# Editing a nanobody against a Weissella IrrE-like protein

The target is an IrrE N-terminal-like domain-containing protein from Weissella, possibly just one domain of it.

Target sequence: MEFELLEEEVDKLICSQNIELYFDEFEVDDPDTVIIRENKPAIIIINTNFNTDVPVVARKAHELSHVLYGSSEPSLYNFSIGLRNEAEVIANTGMVNILAHLSFKHTPLEYRNPYNFMEAFHLPVLTYENTVIDAITDVQYEY

Starting nanobody: EVQLVESGGGLVQAGGSLRLSCVASGITLNTESMAWYRQPPGNERDWVATIHRKLTFYADSVKGRFTVSRDNAKNTLYLQMNSLEPEDTATYYCWDLGLKIWGQGTLVTVSS

The predicted pose of the binder on its target:
């Protein structure tokens, strides 16, 4: 995976939503965060010290998914790939769909490997296998 | 029952100052993120300020005049409002982003 190119595409999506994107140093166990504001652009905060194997592009896509697909009620969401509440399921599904589209839109279906995808983004197979297979299969091939 | 209780509102002349407080009853304000919103009479509720960990964020209309802060020892969120203008007249609400609960509100009236 060319994460730099993928991150550029995700950053374009974030910008297109007028989301305010910040980077700062917090404690190593402080997750990334999105803050949803009523009638104002959301704020995504990436902790540059966050001790996680999940690459920053996936973490950005997760927080973006809260903005795109979640409730507009004022709220805060901390990054997590393991939580099973409705908001986090929506955000993790959206993250996978964004990453799959951007990763595979120029890749024929027979060359799309869901397990390489989960390994690259450090997504647990037991939790994500079906979501990833569905997302990869649904990507429309772009010539 | 868990409630956020705002206080410190009142009538003040333009150019004056007020400090609003928000205290949780029955719980500790130990959340990472809190916010202030305000609702002017007859208008939509507007975001004012957010404190998240060490960061603070402000609406353009209050930037430089208002300061949000938190005193964990007193379990209290504050909004220091300086250089008040008549356009700041509103009911001010605190919001706990983690618990997703609103306070009851405190009325601020700024007269010219």
């Amino acid at each position: 995976m060319e994460f730099e190119l993928l991150e550029e595409e995700v950053d374009k999506l974030i910008c297109s939503q007028n989301i305010e994107l910040y980077f700062d140093e917090f404690e190593v166990d402080d997750p990334d965060t999105v803050i949803i504001r009523e009638n104002k652009p959301a704020i995504i905060i990436i902790n540059t010290n966050f001790n996680t194997d999940v690459p920053v592009v996936a973490r950005k896509a997760h927080e973006l998914s809260h903005v795109l697909y979640g409730s507009s009620e004022p709220s805060l969401y901390n990054f997590s790939i393991g939580l099973r509440n409705e908001a986090e399921v929506i955000a993790n599904t959206g993250m996978v769909n964004i990453l799959a589209h951007l990763s595979f839109k120029h890749t024929p279906l027979e060359y799309r490997n869901p397990y390489n995808f989960m390994e690259a983004f450090h997504l647990p197979v037991l939790t994500y296998e079906n979501t990833v297979i569905d997302a990869i299969t649904d990507v429309q091939y772009e010539y | 029952e868990v409630q956020l209780v705002e206080s410190g509102g009142g009538l003040v002349q333009a150019g004056g100052s007020l400090r609003l407080s928000c205290v949780a009853s029955g719980i500790t304000l130990n959340t990472e993120s809190m916010a202030w919103y305000r609702q002017p009479p007859g208008n939509e509720r507007d975001w004012v300020a957010t404190i998240h960990r060490k960061l603070t964020f402000y609406a353009d209309s209050v930037k430089g005049r208002f300061t949000v802060s938190r005193d964990n020892a007193k379990n209290t969120l504050y909004l220091q409002m300086n250089s008040l203008e008549p356009e700041d007249t509103a009911t001010y609400y605190c919001w706990d982003l983690g618990l997703k609960i609103w306070g009851q509100g405190t009325l601020v009236t700024v007269s010219s």

The target's site combines hydrophobic residues, including Tyr22, Phe26, Ile35, Ile43, Ile45 and Leu76, with acidic Asp24, Asp30 and Glu38. The nanobody meets it mainly through its CDR2 and CDR3 loops and its framework. Numbering runs sequentially along each chain, not by an antibody scheme.

None of these binders has been made or tested, so every structure and outcome is computed. Each candidate is built from and compared with the template, the best design so far.

## Candidate 1

Q: So if I introduce p.Leu97Ile, does predicted binding go down?

A: Yes, it drops, and the template stays. In CDR3, Leu97 rests against target Ser75 and Leu76. Isoleucine branches closer to the backbone and may fit awkwardly, but this candidate has no reliable pose to confirm that.

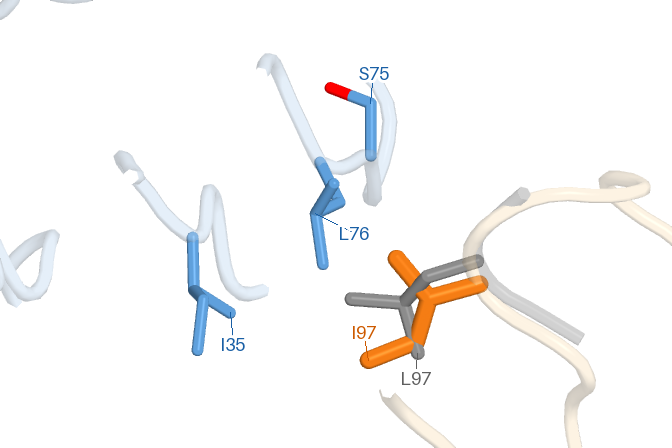
The p.Leu97Ile edit, old side chain gray and new orange, with target Ile35, Ser75 and Leu76 in blue. Throughout, dashed lines are the polar contacts of just the one model drawn; some don't hold up in repeat predictions, and the text doesn't count them.

## Candidate 2

Q: What's the binding outcome of p.Met34Asp?

A: A large predicted improvement, making this the template. Neither residue at this CDR1 position steadily touches the target, and binder Trp95 loses its hydrogen bond to the target's Pro74 backbone. The contacts do not explain the gain.

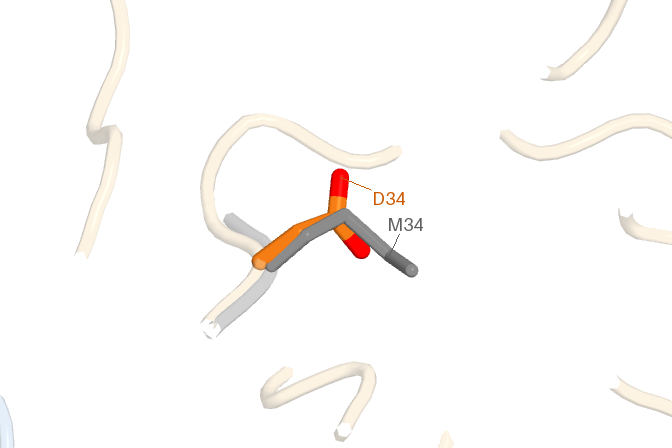
The p.Met34Asp edit, with no target residue near enough to draw.

## Candidate 3

Q: Any binding penalty from p.Ser33Val?

A: Yes, a large predicted penalty, so serine stays. In CDR1, Ser33 only grazes target Ile35 and Leu76, and the valine version cannot be placed confidently. Despite those hydrophobic neighbours, serine's small size or hydroxyl may matter here.

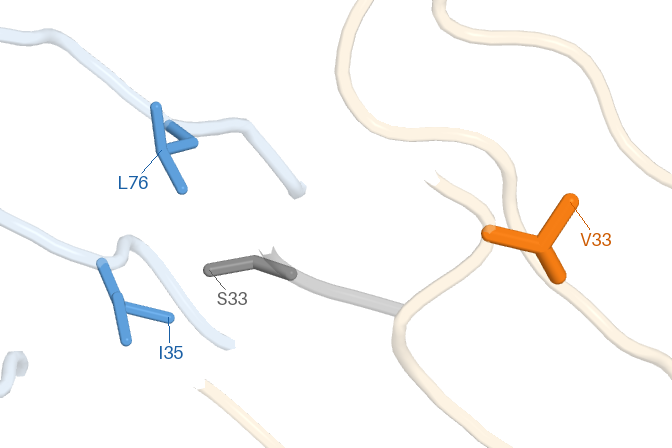
The p.Ser33Val edit, overlaid on the template's pose beside target Ile35 and Leu76.

## Candidate 4

Q: If I introduce p.Ser33Gly + p.Arg53Asn + p.Phe57Gly, does modelled binding fall?

A: Yes, steeply, and the edits are dropped. In the template's CDR2, Arg53 lies against target Phe26 and Asp30 and hydrogen-bonds to the Pro31 backbone, while Phe57 covers target Tyr22, Ile43 and Ile45. No dependable pose emerges. Shortening both side chains, along with binder Ser33, plausibly removes packing, but no single edit can be blamed.

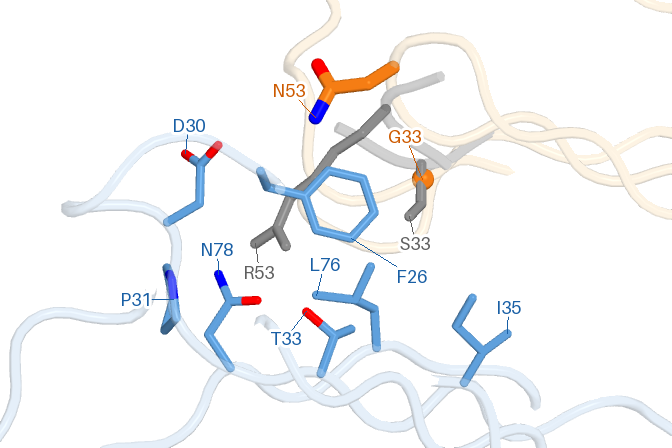
The p.Arg53Asn and p.Ser33Gly edits on the template's pose, near target Phe26, Asp30, Pro31, Ile35 and Leu76.

## Candidate 5

Q: What does p.Thr50Trp + p.Arg53Thr + p.Phe57Tyr do to binding?

A: A large reduction is predicted, so the template stands. Binder Thr50, which brushes target Ile35, becomes far bulkier, position 53 loses its reach and charge, and position 57 gains a hydroxyl beside a hydrophobic patch. Any of these CDR2 changes could hurt, and the pose is too uncertain to say which.

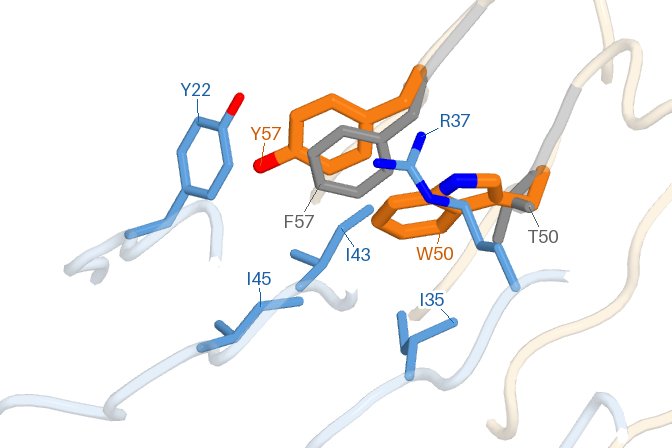
The p.Phe57Tyr and p.Thr50Trp edits on the template's pose, near target Tyr22, Ile35, Ile43 and Ile45.

## Candidate 6

Q: Does p.Thr31His carry a binding penalty?

A: None is predicted, and no bonus either, so threonine stays. Neither side chain at this CDR1 position keeps contact with the target, which probably explains the indifference.

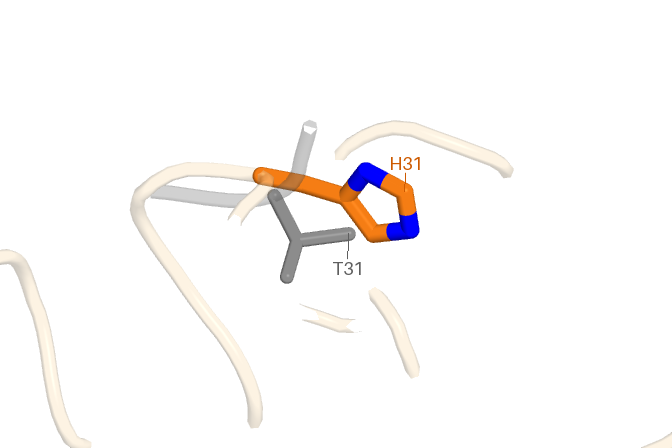
The p.Thr31His edit, with no target residue within drawing range.

## Candidate 7

Q: So if I introduce p.Arg53Lys, does predicted binding go down?

A: No, it goes up, and this becomes the template. Lysine keeps arginine's packing against target Phe26 and Asp30 but trades the hydrogen bond to the Pro31 backbone for a salt bridge with Asp30. Better charge pairing may account for the gain. Elsewhere, binder Thr50 settles against target Ile35, and binder Trp95 meets target Glu73 and regains its hydrogen bond to Pro74.

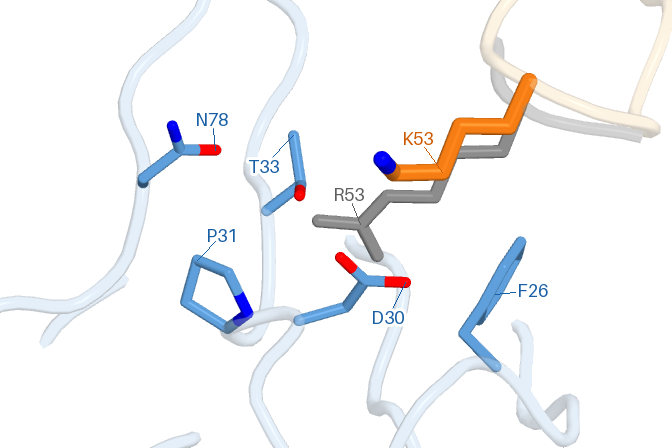
The p.Arg53Lys edit with target Phe26, Asp30 and Pro31.

## Candidate 8

Q: What's the binding outcome of p.Lys53Glu + p.Leu55Ile + p.Leu97Ala?

A: A large predicted reduction, and nothing is kept. Glutamate puts a negative charge where lysine pairs with target Asp30, so repulsion is plausible. However, binder Leu55 (against target Phe26 and Ile45) and binder Leu97 (against target Ser75 and Leu76) change too, and there is no trustworthy pose to inspect.

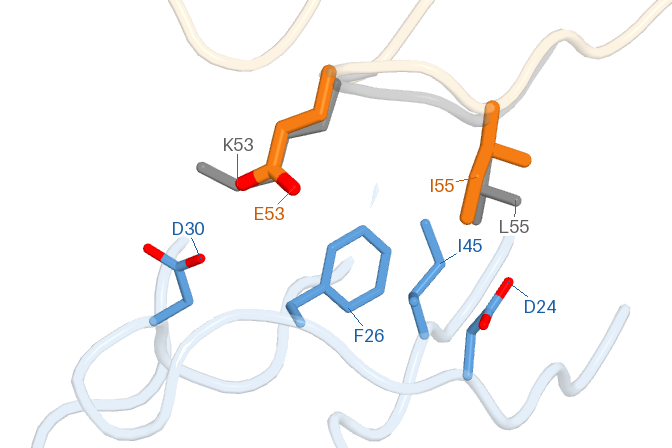
The p.Leu55Ile and p.Lys53Glu edits on the template's pose, near target Asp24, Phe26, Asp30 and Ile45.

## Candidate 9

Q: Any binding penalty from p.Leu97Pro?

A: Neither penalty nor bonus is predicted, and leucine stays. Proline's compact ring preserves the packing against target Ser75 and Leu76. Binder Thr50 and Trp95 lose the contacts gained in candidate 7, suggesting that those are dispensable.

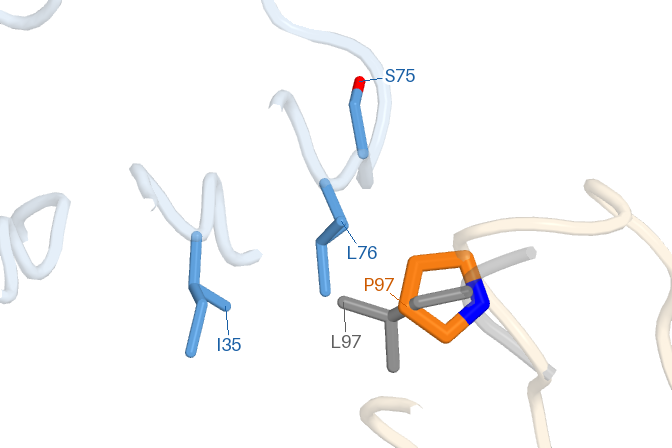
The p.Leu97Pro edit with target Ile35, Ser75 and Leu76.

## Candidate 10

Q: If I make p.Thr50Gly + p.Leu55Phe + p.Phe57Met, does computed binding drop?

A: Yes, sharply, so the template holds. Binder Gly50 loses touch with target Ile35, while binder Phe55 adds target Tyr22 and Asp24 to its contacts. Binder Met57 keeps target Ile43 but exchanges Tyr22 and Ile45 for Ile35. New hydrogen bonds form to target Asn39 and Thr33, yet binder Lys54 loses its salt bridge with target Asp24. Together, the edits seem to disturb CDR2's fit more than the new contacts repay.

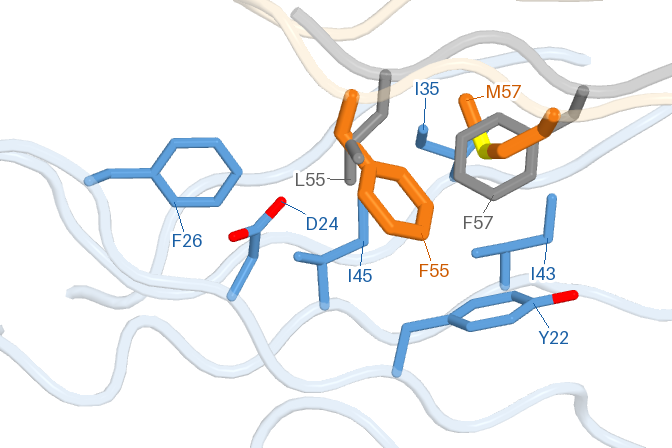
The p.Leu55Phe and p.Phe57Met edits with target Tyr22, Asp24, Phe26, Ile35, Ile43 and Ile45.

## Candidate 11

Q: What does p.Gly98Asn do to binding?

A: No meaningful shift is predicted, so glycine stays. This CDR3 position goes from no lasting contact to skimming target Leu76, apparently too little to matter.

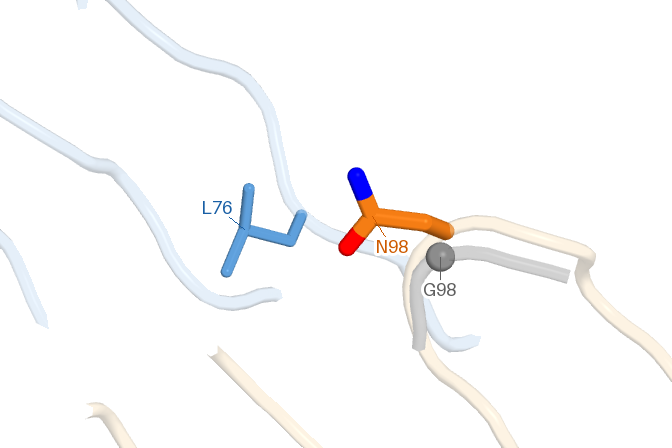
The p.Gly98Asn edit beside target Leu76.

## Candidate 12

Q: Is there a binding penalty for p.Phe57Leu?

A: Yes, a heavy predicted one, and the template is unchanged. Phenylalanine spans target Tyr22, Ile43 and Ile45, whereas leucine reaches only Ile43. Binder Thr50 and His52 also lose their packing against target Ile35, as does binder Trp95 against target Glu73. In this template, the smaller side chain seems to cover too little hydrophobic surface.

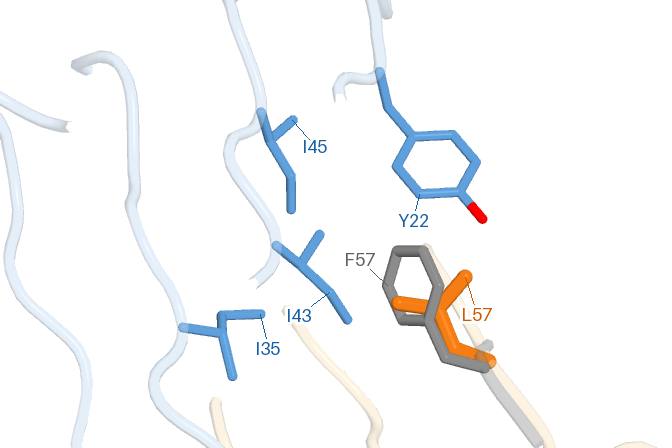
The p.Phe57Leu edit with target Tyr22, Ile35, Ile43 and Ile45.

## Candidate 13

Q: So if I introduce p.Leu29Asp + p.Phe57Leu + p.Leu97Gly, does predicted binding go down?

A: No, it rises, and all three edits enter the template. Binder Leu57 now reaches target Tyr22 as well as Ile43. CDR1 position 29 has no steady contact before or after, and binder Gly97 only grazes target Leu76. Framework Glu44 and Arg45 gain hydrogen bonds to target Asn39, and Arg45 adds packing against target Glu38, while CDR2 loses some against target Ile35 and Phe26. The nanobody may sit differently, making leucine acceptable at position 57, but no edit can be credited alone.

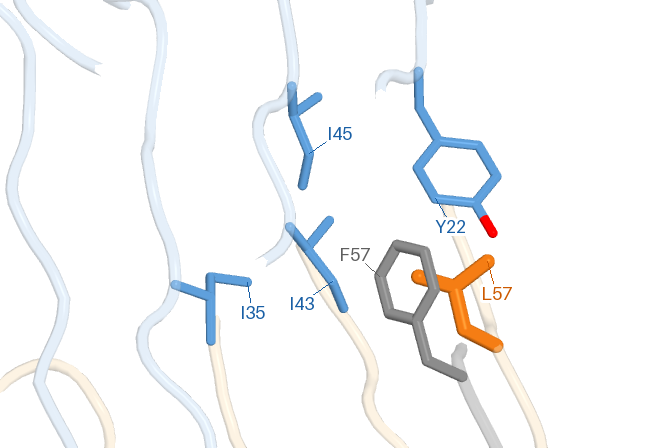
The p.Phe57Leu edit in this combination, with target Tyr22, Ile35, Ile43 and Ile45.

## Candidate 14

Q: What's the binding outcome of p.Lys100Thr?

A: A predicted improvement, which is carried forward. In CDR3, Lys100 leans on target Leu76 and hydrogen-bonds to its backbone, whereas the shorter, uncharged threonine merely brushes target Pro74 and Ser75. These lighter contacts leave the gain unexplained.

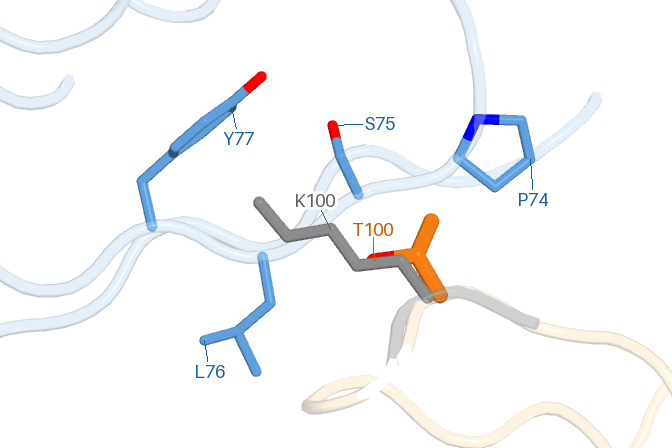
The p.Lys100Thr edit with target Pro74, Ser75, Leu76 and Tyr77.

## Candidate 15

Q: Any binding penalty from p.Ser33Asn + p.Gly97Lys + p.Thr100Ser?

A: Yes, a large one is predicted, so none is kept. All three template residues lightly touch the target's Pro74–Leu76 stretch. The larger asparagine and lysine might crowd it, but without a credible pose the cause remains open.

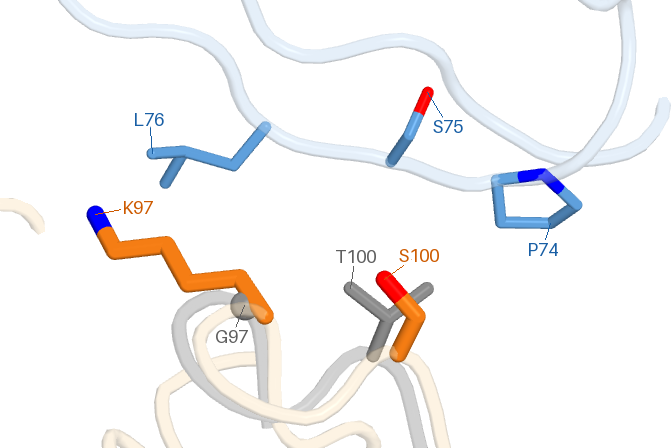
The p.Gly97Lys and p.Thr100Ser edits on the template's pose, near target Pro74, Ser75 and Leu76.

## What this target wants

The best design is candidate 14, predicted to bind far better than the start. It carries p.Leu29Asp + p.Met34Asp + p.Arg53Lys + p.Phe57Leu + p.Leu97Gly + p.Lys100Thr.

Final sequence: EVQLVESGGGLVQAGGSLRLSCVASGITDNTESDAWYRQPPGNERDWVATIHKKLTLYADSVKGRFTVSRDNAKNTLYLQMNSLEPEDTATYYCWDGGLTIWGQGTLVTVSS

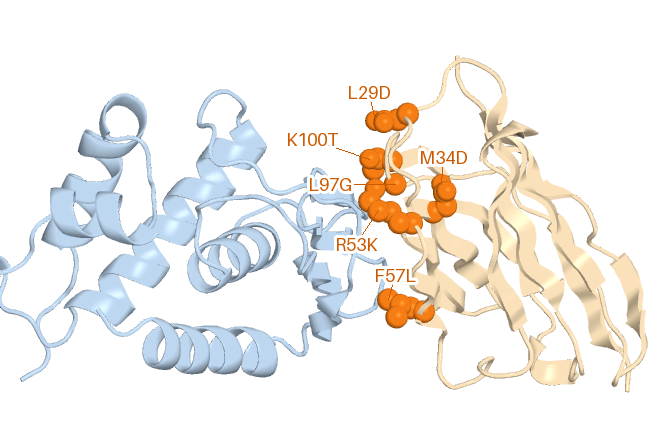
The final complex, target pale blue and binder pale orange, with side chains that differ from the start as orange spheres.

The predictions favor a CDR2 that combines positive charge with hydrophobic packing: Lys53 paired with target Asp30, His52 and Lys54 against target Phe26, and Leu55 on target Ile45. Binder position 57 does best with a hydrophobic side chain reaching target Tyr22 and Ile43, which leucine manages only alongside other edits.

The framework also carries the modelled interface. Its Tyr37, Glu44, Arg45, Trp47 and Trp102 offer aromatic packing and polar partners to the target's Arg37–Lys40 loop, while CDR3's Trp95 covers target Ile35, Pro74 and Ser75.

Elsewhere in the binder, the predictions favor Ser33, Asp34 and Thr100, though these touch the target little if at all. They argue against valine at 33, isoleucine at 97, and combinations that remove the positive charge at 53 or rework several CDR2 side chains at once.